Side-chain changes in a minibinder against a potassium channel domain

The target came from a Halobacteriovorax sp. DA5 protein containing an inward rectifier potassium channel C-terminal domain. Its site combined loops and strands bearing acidic side chains, exposed backbone and several leucines.

Target sequence: MTGIFYAAIITGLAFSKFARPSAKIIFTNNIIIAPFDGVPTLMFRIANSRDTHIIDASVKLAALIPYISKEGHHIRRTCNLNLMNTENPTFLLTWTVMHPIDTESPLYGLTIEEIKEKSISFSTSFTGIDKVLTQTVHTNHIYVAKDLVKARKFKDVLKHDQEDIYQLNLDNFHLIED

Starting binder, 67 residues: SVYEILRAIRRGRFRLRQIADDRMELEVAYEDGTTEVFVERIPAEEIERLSPDELLERVLQEIVAQQ

Modelled complex:
Amino acid sequence: MTGIFYAAIITGLAFSKFARPSAKIIFTNNIIIAPFDGVPTLMFRIANSRDTHIIDASVKLAALIPYISKEGHHIRRTCNLNLMNTENPTFLLTWTVMHPIDTESPLYGLTIEEIKEKSISFSTSFTGIDKVLTQTVHTNHIYVAKDLVKARKFKDVLKHDQEDIYQLNLDNFHLIED
Amino acid sequence: SVYEILRAIRRGRFRLRQIADDRMELEVAYEDGTTEVFVERIPAEEIERLSPDELLERVLQEIVAQQ
């Protein structure tokens, strides 16, 4: 009687340890505002941390903007943010997601300090299909005021060593350059 | 296979270089000691414009498209 119970527990523990890896999507620790073609641009980076590739990848980004009516009603408005590229047919390693803060952006005309003072946060979602497992991948992430920084760019994970040779340094994935 | 290529890339066992205005070469060293060389045509404008990270992704996308 007890042997069946122990076998089920041991089998469950072994299965969780040796389960096939699936695509794991990671997001940079920070969301940044950096210039791109002369336009202040809201950016974050995503990476595929597994050796499988993802097809039909799609990303969304929204600003969550607190609003208080003059009657004192508190709401949070969800404003979808336009992205330079929302889809990636074949996502392999890294992808920088960019929202230009142009005249159509709800962030237009705001300084980074004003965005933080307004307690604006950013919600993102990723979807795609893991090619090996033929399974949908869905991952969400939120960036809050403390995660928003001004920067020049994200640090490249591919570093030019010498001549035409490059090295990959994944430790740089979360790093920003001022 | 794509799996083996990506595994080699993540372990730093590759060389990426420009061999012509519109040609990139990716050399991959596999765990069994063999190497494979890919030569991909990428428009010269893209090679000049893309960051190193974007260029590697773009070359890999081209390789995968031919599989």

All structures and effects here came from computation, with nothing measured experimentally. Each variant was compared with the template, meaning the best design up to that point, and its mutations were carried forward only where stated.

1. Methionine in place of Arg17, proline in place of Ala29 and glutamine in place of Glu57 were predicted to be very helpful, and made the new template. On binder helix 3, Gln57 traded some backbone hydrogen bonds for packing and a side-chain hydrogen bond with target Thr94. Met17 still touched target Asp164, while Pro29 made no lasting contact. No single mutation could be credited from this variant.

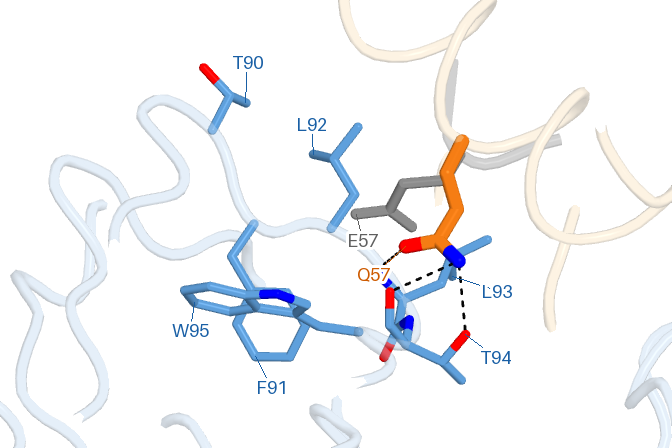
Glutamine (orange) in place of Glu57 (gray), with target residues in blue, including Leu92, Leu93 and Thr94. The close-ups each come from a single predicted structure, whose polar contacts are dashed; only those that persist from model to model count as bonds in the text.

2. Methionine in place of Arg7, serine in place of Asp53 and lysine in place of Gln57 were predicted to be harmless but no help. Salt bridges to target Asp51 and Arg45 disappeared, while Ser53 hydrogen-bonded to target Asp156 where like charges had been close. These effects may have cancelled.

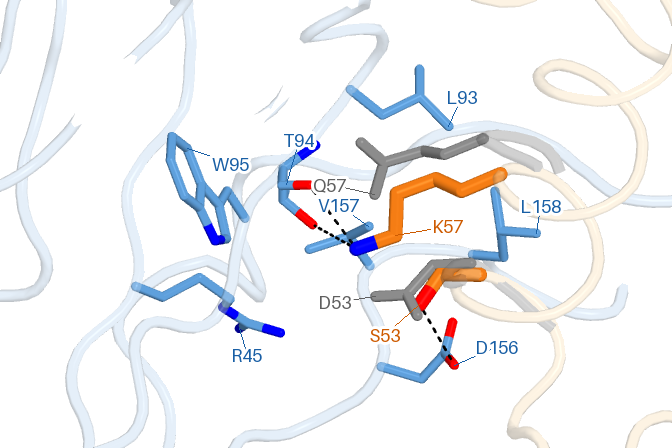
Serine in place of Asp53 and lysine in place of Gln57, near target Arg45, Thr94 and Asp156.

3. With asparagine in place of Ile9 and tyrosine in place of Pro52, predicted binding was much weaker. Pro52 had rested against target Leu158 and Tyr166, and Ile9 had grazed target Leu168. The variant could not be placed reliably, so the cause stayed unclear.

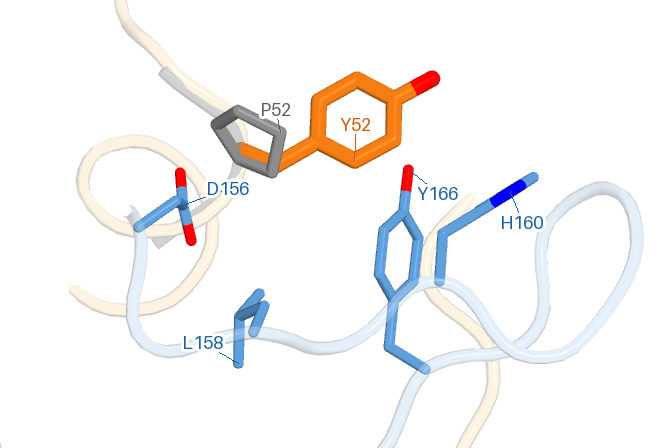
Tyrosine in place of Pro52, overlaid on the template's pose beside target Leu158 and Tyr166.

4. Phenylalanine in place of Arg10 and lysine in place of Leu16 were predicted to be harmful. From helix 1, Arg10 had paired with target Asp51 and hydrogen-bonded to the backbone of target Asn48, Arg50 and Leu92. Phenylalanine offered only packing, probably the main problem, since Lys16 preserved the leucine's contacts.

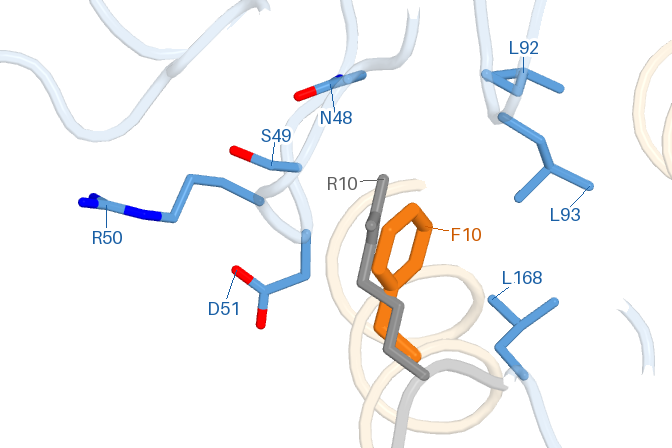
Phenylalanine in place of Arg10, among target Asn48, Asp51, Leu93 and Leu168.

5. The variant with glutamine in place of Arg13 and glutamate in place of Gln61 was predicted to bind more weakly. In a binder loop, Gln13 reduced a salt bridge with target Asp161 to a hydrogen bond. Glu61, lacking glutamine's donor group, lost the bond to target Thr90's backbone. Either loss could have mattered.

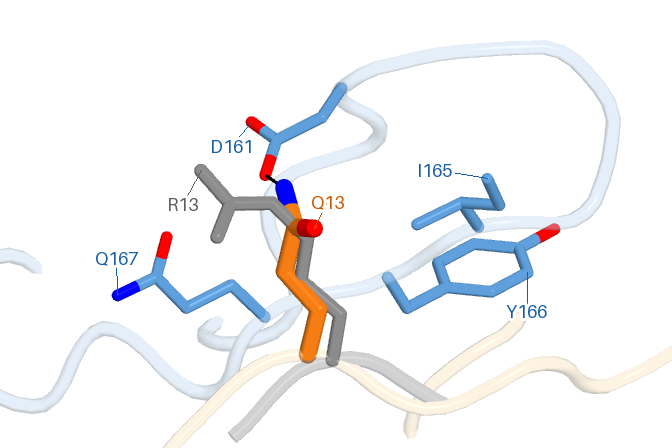
Glutamine in place of Arg13, beside target Asp161, Ile165 and Gln167.

6. Leucine in place of Val64 left predicted binding about the same. Both side chains lay against target Thr90 and Leu92 from the end of helix 3, so the extra bulk reached nothing new.

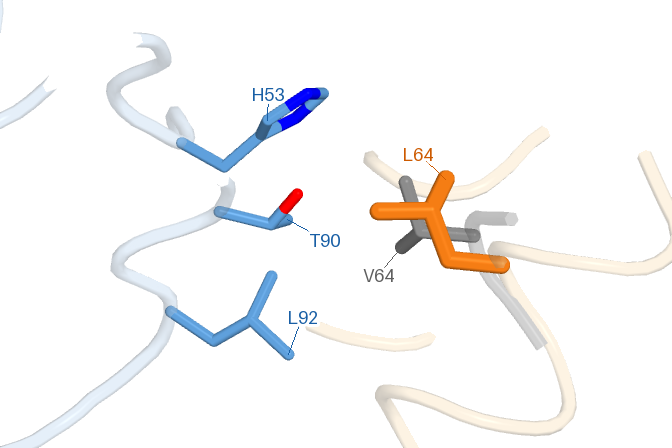
Leucine in place of Val64, with target His53, Thr90 and Leu92.

7. Weaker binding was predicted for arginine in place of Tyr3 with valine in place of Ile9. Arg3 gained a salt bridge to target Asp51 but sat near the positive target Arg20, and binder Arg10 lost its own bridge to that aspartate. Repulsion and competition were plausible causes, as Val9, like isoleucine, only brushed target Leu168.

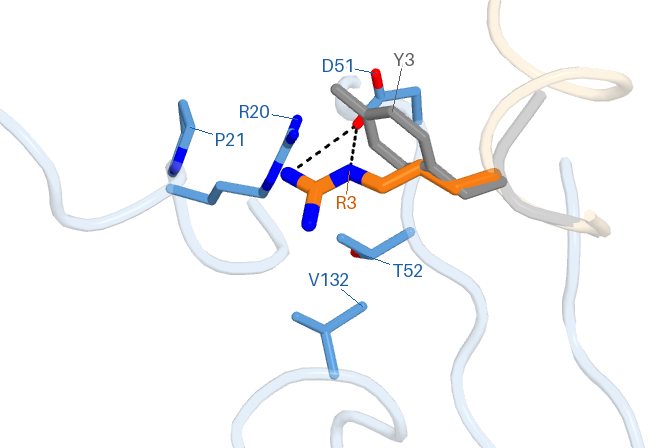
Arginine in place of Tyr3, near target Arg20 and Asp51.

8. Isoleucine in place of Val2, leucine in place of Ile9 and alanine in place of Leu56 were predicted to be very harmful. Ile2 added contact with target Leu92 and Leu9 remained peripheral, but Ala56 hardly reached target Leu93 and Leu158, which leucine had covered. Lost hydrophobic packing was a likely cause, though not isolated.

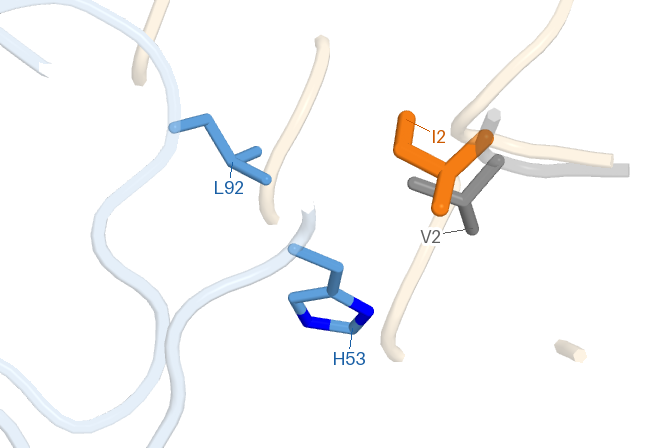
Isoleucine in place of Val2, beside target His53 and Leu92.

9. With methionine in place of Asp53, the variant was predicted to bind more tightly and became the template. Aspartate had paired with target Arg45 but lay close to the negative target Asp156. Methionine spread across target Leu93, Thr94, Val157, Leu158 and Leu168, suggesting that filling this largely hydrophobic patch and removing the repulsion outweighed the salt bridge.

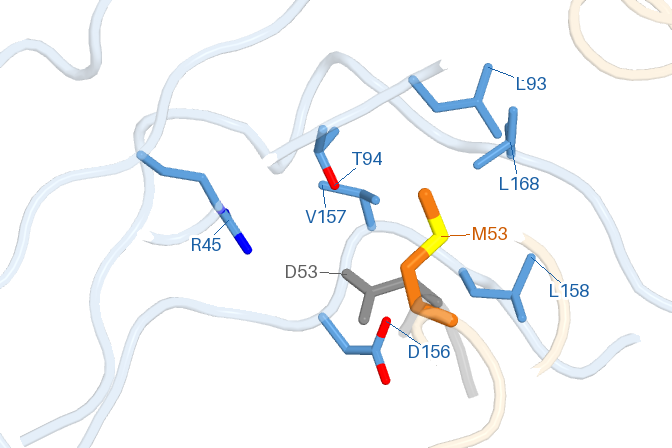
Methionine in place of Asp53, among target Leu93, Asp156, Leu158 and Leu168.

10. Glutamate in place of Arg11 plus leucine in place of Met53 gave much weaker predicted binding. Binder positions 7 and 11 both lost salt bridges to target Asp51, and the shorter, branched Leu53 reached only target Val157 and Leu158. Both mutations probably contributed.

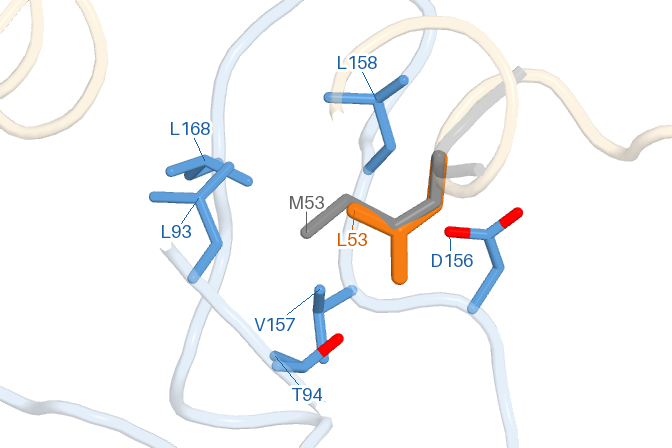
Leucine in place of Met53, with target Leu93, Val157 and Leu158.

11. Tryptophan in place of Tyr3, tyrosine in place of Arg10 and arginine in place of Leu16 were predicted to be strongly harmful. Tyr10 retained hydrogen bonds to the backbone of target Asn48 and Arg50 but had no charge for target Asp51, a possible cause. Trp3 also shifted from that aspartate to target Val132, while Arg16 added a hydrogen bond to target Tyr166.

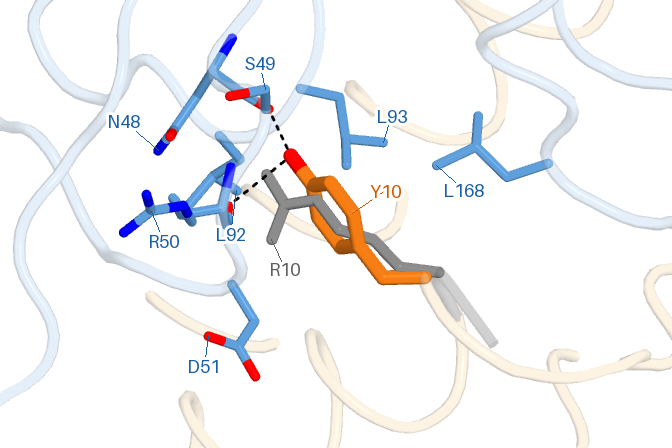
Tyrosine in place of Arg10, near target Asn48, Arg50 and Asp51.

12. Glutamate in place of Leu60 was, by itself, predicted to be very harmful. This helix 3 leucine had covered target Leu92 and Leu93, whereas glutamate touched only the former. Stripping water from a charge against such a greasy surface was probably costly.

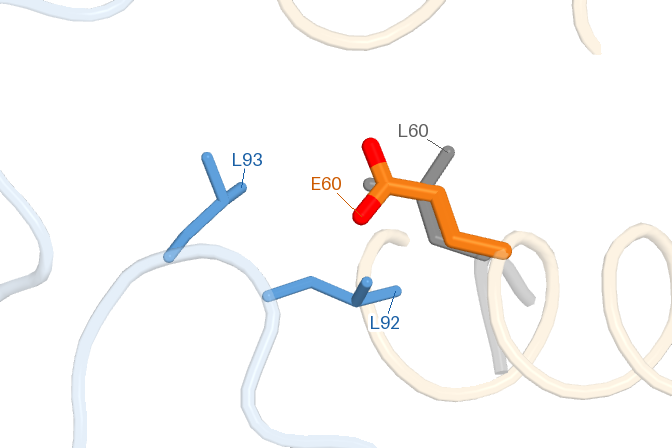
Glutamate in place of Leu60, beside target Leu92 and Leu93.

13. A variant carrying serine in place of Arg10 and phenylalanine in place of Met53 was predicted to bind far more weakly. Phe53 touched the same target residues as methionine, whereas little Ser10 lost arginine's hydrogen bonds and salt bridge. That pointed toward position 10 without clearing phenylalanine.

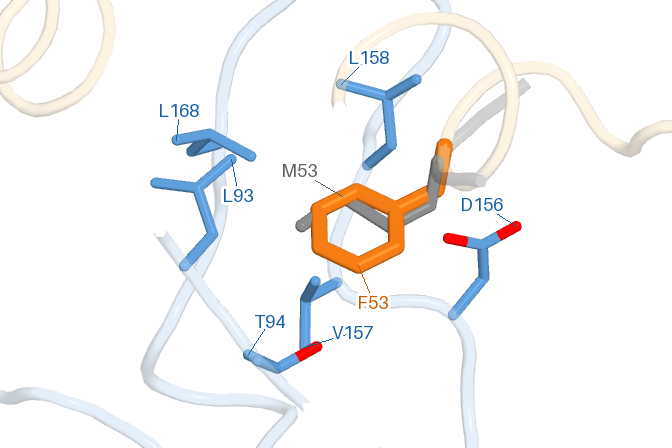
Phenylalanine in place of Met53, among target Leu93, Leu158 and Leu168.

14. Proline in place of Val2 and leucine in place of Val64 were predicted to be helpful, and both entered the template. Pro2 drew back from target His53, while Leu64 now met that histidine as well as target Leu92. Because Leu64 alone had been neutral in an earlier template, the gain may have depended on Pro2 or the changed background.

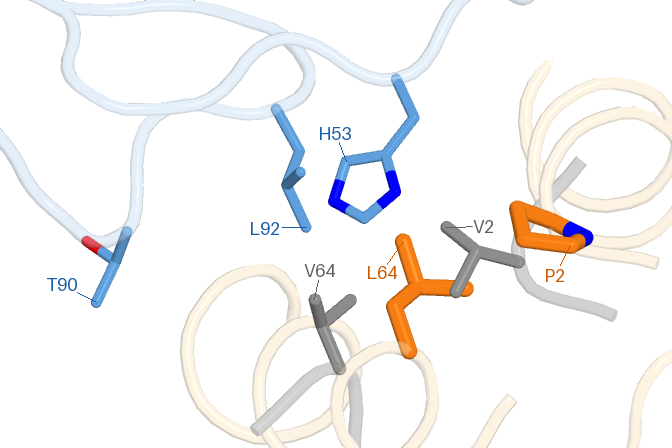
Leucine in place of Val64 and proline in place of Val2, near target His53 and Leu92.

15. Glutamate in place of Gln57, restoring the starting residue, was predicted to be harmful. Both hydrogen-bonded to the backbone of target Leu92, Leu93 and Thr94, so the contacts did not explain the difference. A partly buried negative charge may have been unfavorable.

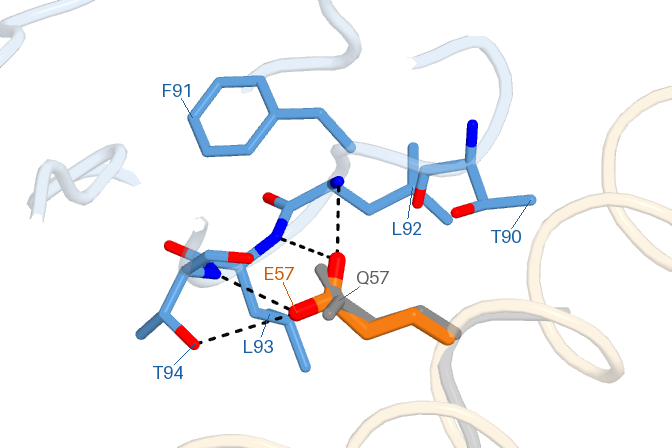
Glutamate in place of Gln57, with target Leu92, Leu93 and Thr94.

The best design was variant 14, predicted to bind far more tightly than the start. It carried Pro2, Met17, Pro29, Met53, Gln57 and Leu64.

Final sequence: SPYEILRAIRRGRFRLMQIADDRMELEVPYEDGTTEVFVERIPAEEIERLSPMELLQRVLQEILAQQ

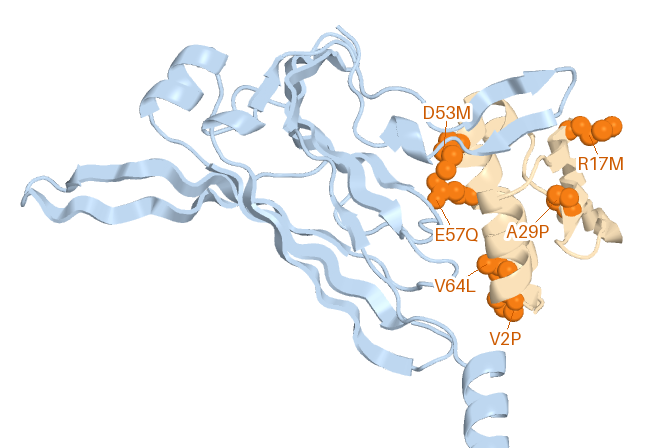
The final complex, with the target pale blue, the binder pale orange and side chains changed from the start as orange spheres.

Overall, the predictions favored binder arginines at 7, 10 and 11 around target Asp51, especially Arg10, which also bonded to the target backbone. Every variant replacing Arg10 fared worse, though each carried other mutations. Binder Arg13 paired with target Asp161, and binder Phe14 and Leu16 made backbone hydrogen bonds with target Tyr166 and Asp164.

Along binder helix 3, the predictions favored flexible, nonpolar methionine at 53, neutral glutamine at 57 and perhaps 61, and leucine at 60 and probably 56, with leucine also fitting at 64. They argued against acidic residues at 53, 57 and 60 and, less certainly, against an acid at 11, a positive charge at 3, a small side chain at 56, or asparagine at 9 combined with tyrosine at 52.